Binder substitutions against the heme-degrading monooxygenase HmoA

The target is the heme-degrading monooxygenase HmoA from Luteibacter.

Target sequence: MTTPSDPNDSPTPPTPAPGFAVIYRWRIHAGREADFVAAWSRITGLLKSERGSLGARLHRGQDGIWYSYAQWSTEAARAEAFSLGPVDEAAQAVMKDAIAESFPEIPLEPVVDLLIRA

Starting minibinder sequence: VVSDKELEDLLEELRREPKKKKKKGKFKKFRNPDGEEVTFKVNPYSLQLYFGKKVISFNFYQGGYPFSDLTPKQKEALREALERFLKERRR

Predicted complex (target, then binder):
Amino acid sequence: MTTPSDPNDSPTPPTPAPGFAVIYRWRIHAGREADFVAAWSRITGLLKSERGSLGARLHRGQDGIWYSYAQWSTEAARAEAFSLGPVDEAAQAVMKDAIAESFPEIPLEPVVDLLIRA
Amino acid sequence: VVSDKELEDLLEELRREPKKKKKKGKFKKFRNPDGEEVTFKVNPYSLQLYFGKKVISFNFYQGGYPFSDLTPKQKEALREALERFLKERRR
Repeated sequence: MTTPSDPNDSPTPPTPAPGFAVIYRWRIHAGREADFVAAWSRITGLLKSERGSLGARLHRGQDGIWYSYAQWSTEAARAEAFSLGPVDEAAQAVMKDAIAESFPEIPLEPVVDLLIRA
Repeated sequence: VVSDKELEDLLEELRREPKKKKKKGKFKKFRNPDGEEVTFKVNPYSLQLYFGKKVISFNFYQGGYPFSDLTPKQKEALREALERFLKERRR
């Protein structure tokens, strides 16, 4: 299945196939959700541009827990990226302060991808 | 047999304090009793344990790796790595 791409783009170089994914889960302090989203978005964008992230999606669950799905080429690529420390210390501090509770991450092996891309 | 509670307690001790400020991560190696080479890397931001392609990573400023996905041998290797690092830090 192919999706339309932006007609103004030059040919996109091949994106590494994701061999590793992870789900993060958080409760966010009431009233801090916008701060969390902004900080998460800033950090995720920098992980994409600077440290090899293959992208992520943030979700608000009906159970009040926030879920992030994130992709990497390998488990080791993610480990290396985070071993360098926060990509943006100020944004990381805002994100940490907005989080009321962190749950254990859920590592995943991608098997099939049939997502529609925007 | 290493319990998840024991591993969690060791990780919590590690999270509370690096005694020193930022340092570059150090890469250390050991061989478990089955002859498998295990490598770990620790710095102020994370602990990582490598079994070939498998990586166990605990990011101190973010979430942790769930223990339920580890084999008993991987849990033992993790406990040994944590104990070695904590012993070195206390010196």

Nothing here is measured: all structures and effects on binding are computed predictions.

The first step, G64P+D69N, changes two binder loop residues. Gly64 makes a backbone-to-backbone hydrogen bond with target Glu105, and Asp69 grazes target Pro107. Upon these substitutions, the complex is predicted to form more readily. Pro64 rests against target Ser102, Phe103 and Pro104, and Asn69 against Pro107. Binder Val55 gains a backbone hydrogen bond to target Glu75, while binder Asn43 loses its bond to target Ser83. Proline probably adds nonpolar surface and stiffens the loop. This design becomes the template, the best so far, on which further substitutions are made.

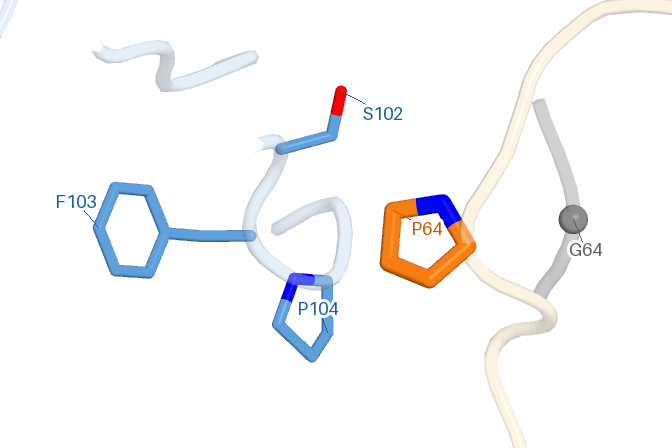
G64P beside target Ser102, Phe103 and Pro104, with the old binder laid onto the new pose (old side chain gray, new orange, target residues blue). In every panel, a dashed line is a polar contact in that particular model; the text counts only contacts that most of the models share.

Next comes V55Y+N59F+S68W. On the binder's fourth strand, Val55 contacts target Glu75, Ala76 and Ala79, and Asn59 brushes Phe82; loop residue Ser68 skims target Pro104. Predicted binding is far worse than that of the template. No reliable pose emerges, so crowding by the larger aromatic side chains is only a guess.

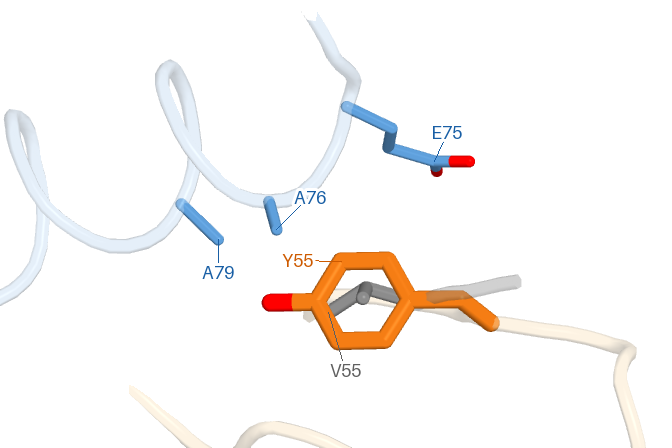
V55Y with target Glu75, Ala76 and Ala79.

P64G removes the binder proline that lies against target Ser102, Phe103 and Pro104. Predicted affinity is diminished versus the template. Glycine makes only glancing contact with those residues and Glu105. Because binder Asn69 stays in place, this step isolates a contribution from Pro64, probably through its ring's packing, its rigidity or both.

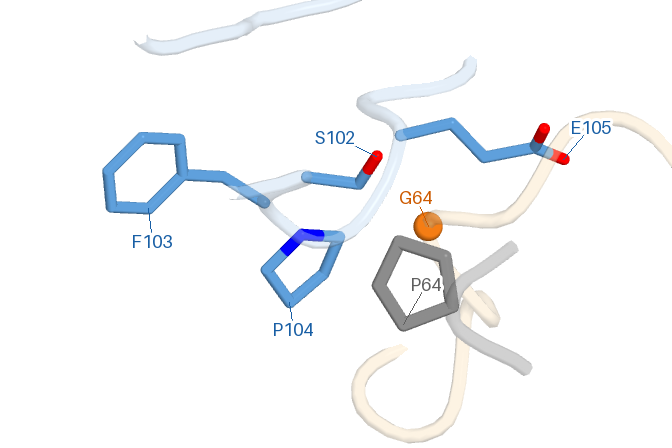
P64G with target Ser102, Phe103, Pro104 and Glu105.

Y45Q+Y61Q+N69F alters three binder loop positions. Tyr45 covers target Ser83 through Pro86. Tyr61 hydrogen-bonds to the backbone of target Phe82 and Gly85 and also touches Pro86 and Gln92, while Asn69 meets target Pro107. In this binder, the combination sharply reduces predicted binding. No dependable complex is obtained. Glutamine may be a poor replacement for broad rings lying along the target's backbone, though the substitutions are not tested separately.

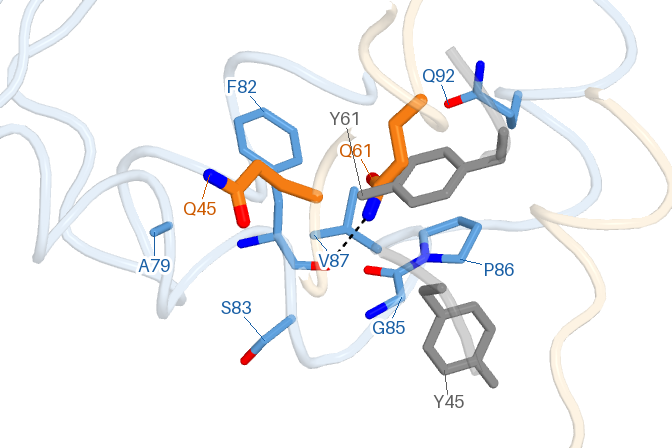
Y61Q and Y45Q with target residues including Phe82, Ser83, Gly85, Pro86 and Gln92.

K21Y+V55N pairs a binder loop lysine that has no lasting target contact with the valine beside target Glu75, Ala76 and Ala79. According to the prediction, the binder becomes much worse at holding the target, and its placement is uncertain. Both tyrosine and asparagine at position 55 now appear in large losses, hinting that compact, strand-favoring valine suits these alanines, although neither is tried alone.

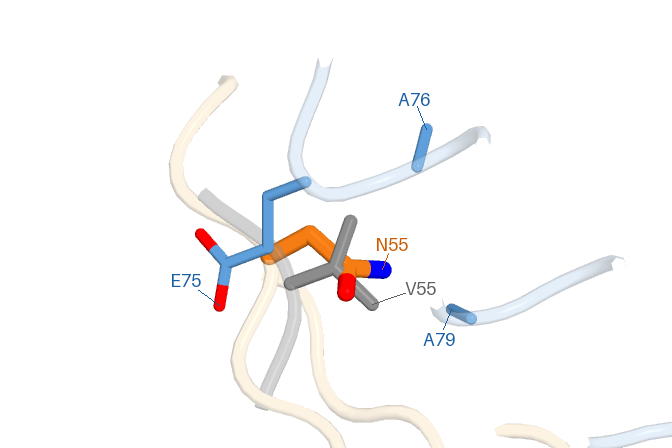
V55N with target Glu75, Ala76 and Ala79.

In N43D+Q62N+N69V, binder Asn43 on the second strand starts against target Ser83. In the binder's loop, Gln62 lightly touches target Tyr24 and Phe82, and Asn69 rests on target Pro107. With these substitutions in place, the binder is expected to bind worse. Asp43 still touches Ser83 and Asn62 hydrogen-bonds to target Gln92, but Val69 leaves Pro107. Binder Lys24 gains a salt bridge to target Glu80, while binder Gln48 and Val55 lose hydrogen bonds to target Ala79 and Glu75. The losses apparently outweigh the gains.

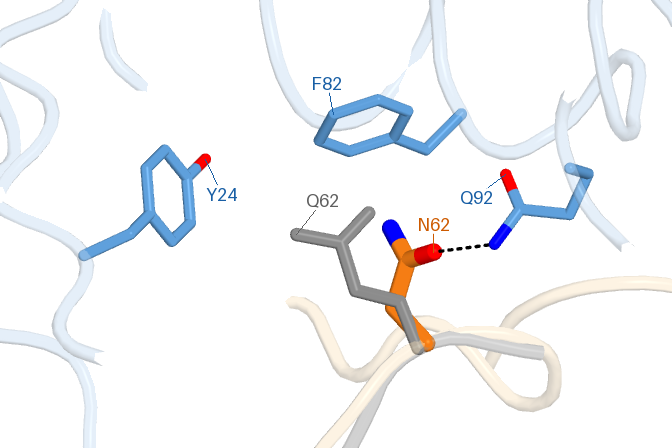
Q62N with target Tyr24, Phe82 and Gln92.

K21E reverses the charge of a binder loop residue with no persistent target contact. Upon this substitution, the complex is predicted to form about as readily. Glu21 does not engage the target either, which probably explains the tolerance. The template keeps Lys21.

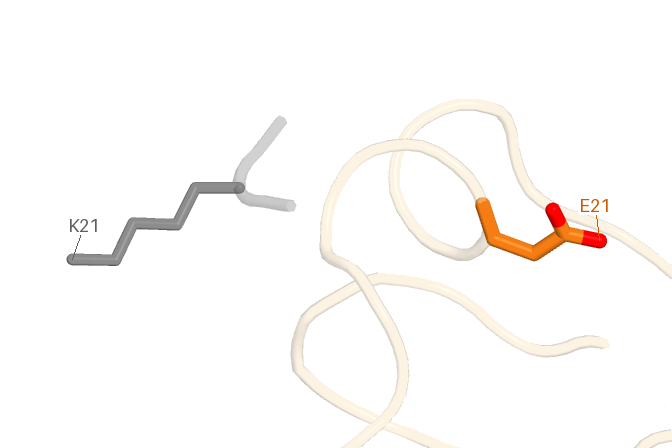
K21E, with the old binder laid onto the new pose and no target residue close enough to draw.

K41V+S57F replaces binder Lys41, which forms a salt bridge from the second strand to target Glu80, and binder Ser57, which grazes target Arg78 and Ala79 from the fourth. Computed binding is far worse than that of the template, and no trustworthy pose is found. Valine cannot pair with glutamate, and phenylalanine may not fit where serine faces the target helix; either could be responsible.

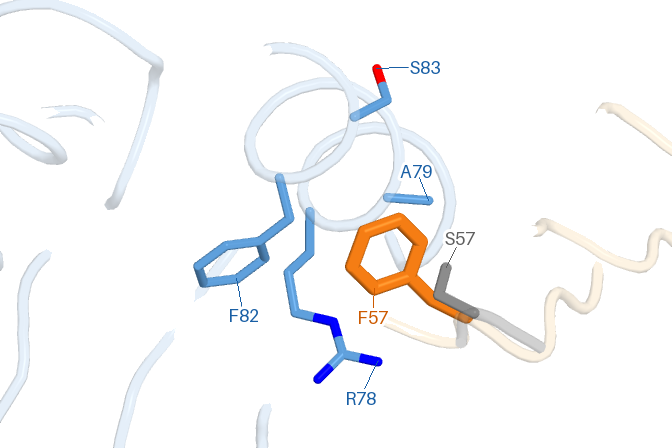
S57F laid onto the earlier design's pose, with target Arg78, Ala79, Phe82 and Ser83.

Y45F+N69Y changes the binder tyrosine over target Ser83 through Pro86 and the asparagine beside target Pro107. Modelled affinity is diminished versus the template. Phe45 keeps the same partners, and Tyr69 reaches target Ile106 as well as Pro107. Binder Asn43 regains its hydrogen bond to target Ser83, while binder Val55 loses its bond to target Glu75. These contacts do not readily explain the decline.

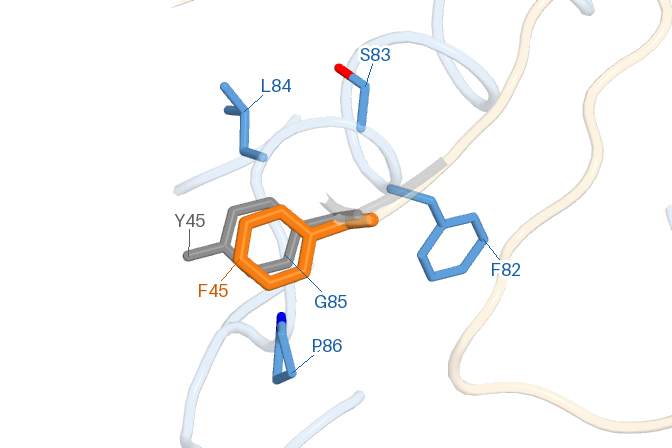
Y45F with target Phe82 through Pro86.

K41R+Q48I+N59F spans the binder's second, third and fourth strands. Lys41 pairs with target Glu80, Gln48 touches target Ala79 and hydrogen-bonds to its backbone, and Asn59 brushes target Phe82. In this binder, the combination boosts predicted binding and becomes the template. Arg41 keeps the salt bridge, Ile48 sits on Ala79 without the hydrogen bond, and Phe59 spreads over target Arg78, Ala79 and Phe82. Binder Lys24 and Ser46 gain polar contacts with target Glu80 and Ser83, respectively, while binder Val55 loses its backbone bond. Burying more nonpolar surface against the helix plausibly helps. N59F also appeared in V55Y+N59F+S68W, so that loss more likely involved its companions.

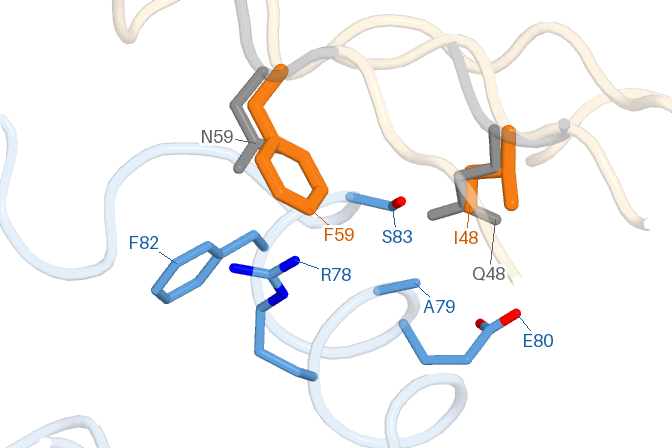
N59F and Q48I with target Arg78, Ala79, Glu80, Phe82 and Ser83.

N32S+P44K+Q62L follows. Binder Asn32, on the first strand, and Pro44, in a loop, have no regular target partner, while Gln62 now lies against target Phe82. According to the prediction, this step makes the binder much better at holding the target, and all three substitutions enter the template. Ser32 and Lys44 make no lasting contact, and Leu62 only skims target Gln92, so their own contacts do not explain the gain. Binder Asn43, however, recovers its hydrogen bond to the backbone of target Ser83, and binder Tyr45 settles against that serine as Ser46 loses its bond to it. Replacing the proline between Asn43 and Tyr45 may let the loop seat better, but no variant isolates this.

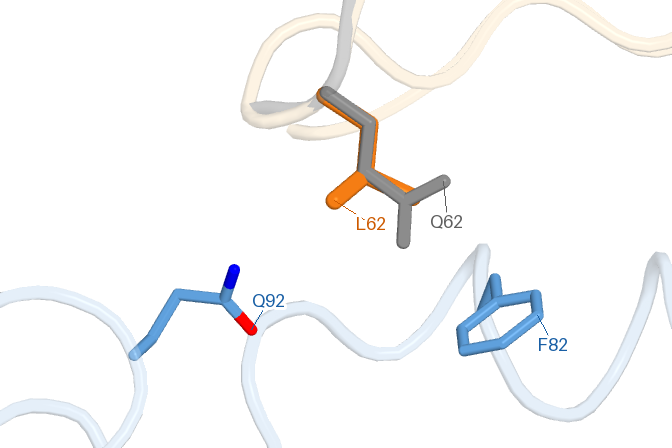
Q62L with target Phe82 and Gln92.

P66S replaces a binder loop proline that leans on target Glu105. With serine in place, the binder is expected to bind better, and the template takes the substitution. Ser66 contacts target Pro104 instead, and binder Arg41 adds a hydrogen bond to target Ser83. Binder Lys24 releases target Glu80, and binder Asn69 loses a hydrogen bond to the backbone of target Glu105. A less constrained backbone here may allow a better overall fit, even though proline is favored at nearby position 64.

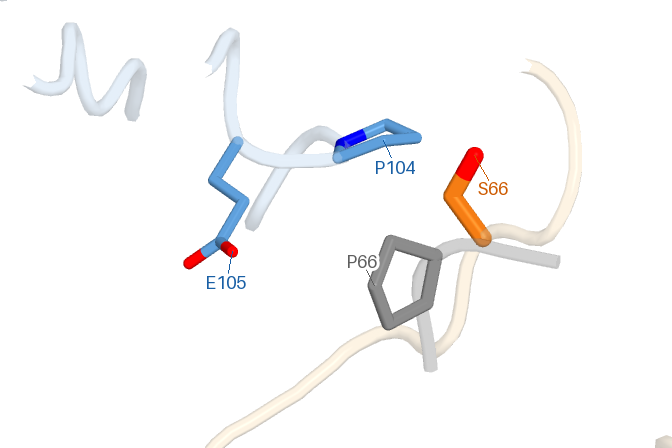
P66S with target Pro104 and Glu105.

R16E+K23G+F30Y affects the binder's first helix, a loop and the first strand, all at positions without sustained target contact. Upon these substitutions, the complex is predicted to form less readily. The new residues also stay off the target, yet binder Arg41 loses its bond to target Ser83 and binder Ser66 leaves target Pro104. An indirect effect through the binder's fold or charge is possible.

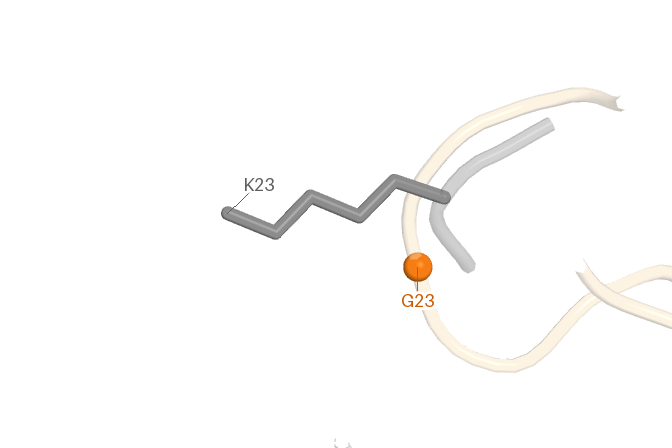
K23G, with no target residue close enough to draw.

Y45S+S57Y+F59Y changes binder Tyr45, over target Ser83 through Pro86; Ser57, at the edge of target Arg78 and Ala79; and Phe59, against those two residues and Phe82. Predicted binding is far worse than that of the template, with no convincing pose. Serine gives up the ring at position 45, and the tyrosines may crowd the target helix. Both aromatics tried at position 57 accompany large losses, though always alongside other substitutions.

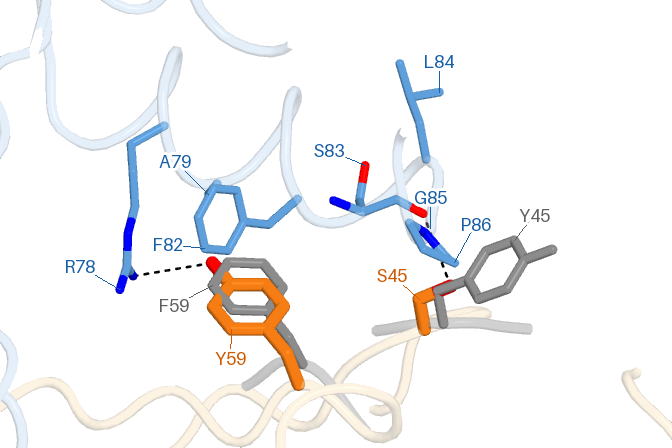
Y45S and F59Y with target Arg78, Ala79 and Phe82 through Pro86.

P33S exchanges a binder loop proline that has no steady partner on the target. Predicted affinity is roughly retained from the template. Ser33 finds no partner either, suggesting that this loop position matters little to the interface. The template keeps Pro33.

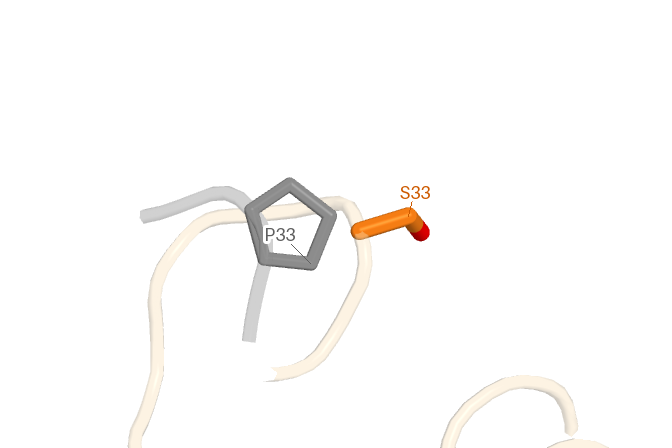
P33S, with no target residue near enough to show.

F40L+I56V shrinks two hydrophobic residues on the binder's second and fourth strands, neither in regular contact with the target. In this binder, the pair reduces modelled binding. Leu40 and Val56 likewise stay off the target, so contacts offer no explanation. Because side chains alternate faces along a strand, these may support the binder's core behind Arg41 and Val55, where smaller residues could leave gaps.

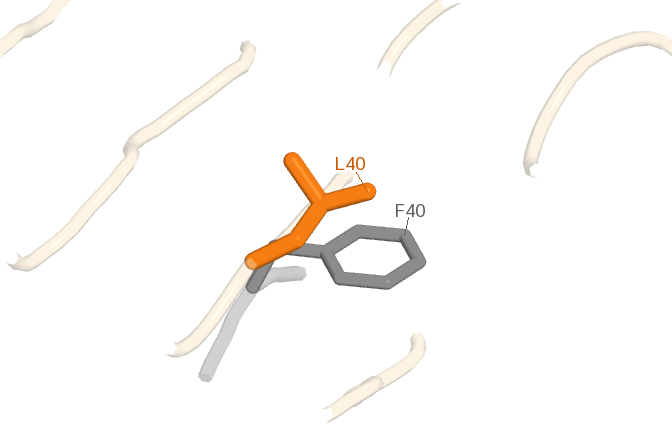
F40L, with no target residue within drawing range.

R15K+K22P+P72E alters the binder's first helix, a loop and the second helix, at positions that do not consistently touch the target. According to the prediction, the binder is about as good at holding the target as before. The replacements form no lasting contacts and probably occupy tolerant sites. The template is unchanged.

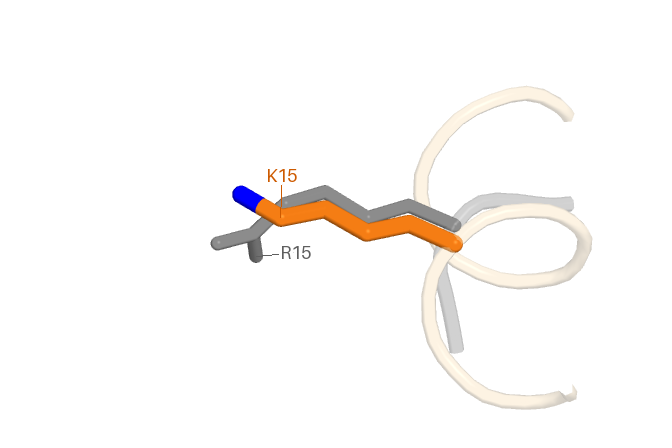
R15K from R15K+K22P+P72E, with no target residue close enough to draw.

R15K+I56V combines substitutions at binder Arg15, in the first helix, and Ile56, on the fourth strand, both without stable target contact. With the pair in place, the binder is expected to bind worse. Neither new residue engages the target. R15K appeared in a neutral step, whereas both steps containing I56V decline, so shortening Ile56 is the likelier cause, perhaps by loosening the support beneath the binding strand.

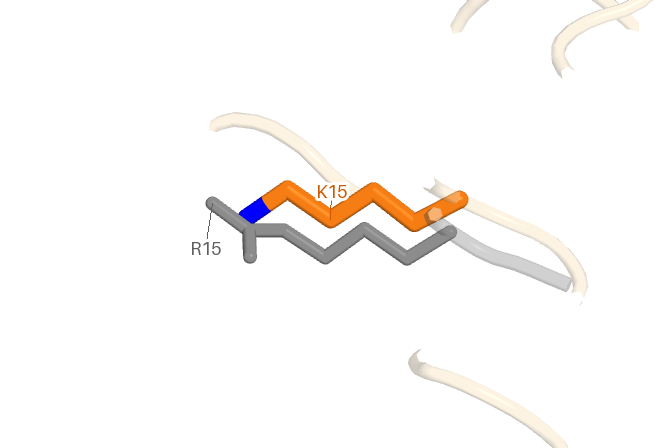
R15K from R15K+I56V, with no target residue near enough to show.

The best design overall is the template reached with P66S, carrying N32S+K41R+P44K+Q48I+N59F+Q62L+G64P+P66S+D69N. It is predicted to bind far better than the starting design, and its interface is modelled with confidence.

Final sequence: VVSDKELEDLLEELRREPKKKKKKGKFKKFRSPDGEEVTFRVNKYSLILYFGKKVISFFFYLGPYSFSNLTPKQKEALREALERFLKERRR

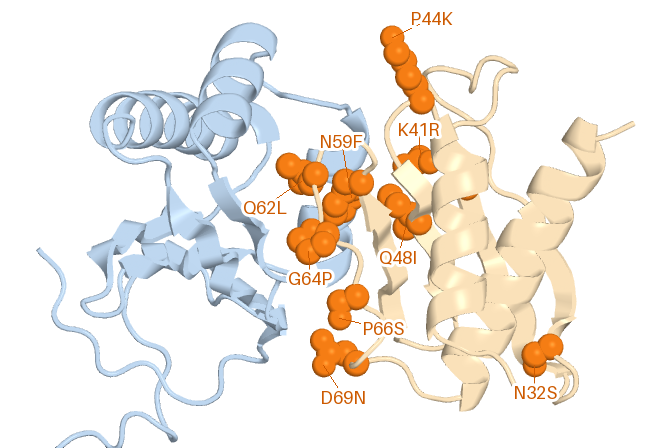
The whole final complex, with the target pale blue, the binder pale orange and side chains that differ from the start as orange spheres.

The predictions favor a binder that lays nonpolar strand residues against the target's helix: compact Val55 at target Glu75 and Ala76, Ile48 on target Ala79, and aromatic Phe59 across target Arg78, Ala79 and Phe82. Binder Leu62 also meets Phe82 in the final model. Polar contacts border this patch, with positively charged binder Arg41 reaching target Glu80 and Ser83, and binder Asn43 bonding to the Ser83 backbone. Binder Tyr45 and Tyr61 cover the target loop at Gly85 and Pro86, with Tyr61 adding hydrogen bonds to the target's backbone. Around target Pro104, single substitutions give the clearest preferences: proline at binder position 64 and serine at 66.

The predictions disfavor glycine at binder position 64. With less certainty, because the substitutions come in groups, they also argue against replacing the two tyrosines with nonaromatic polar residues, placing aromatics at 55 or 57 or asparagine at 55, removing the charge at 41, and shortening Ile56. They favor keeping Ser32, Lys44 and Leu62 together, since that set brings a large computed gain despite little direct contact with the target.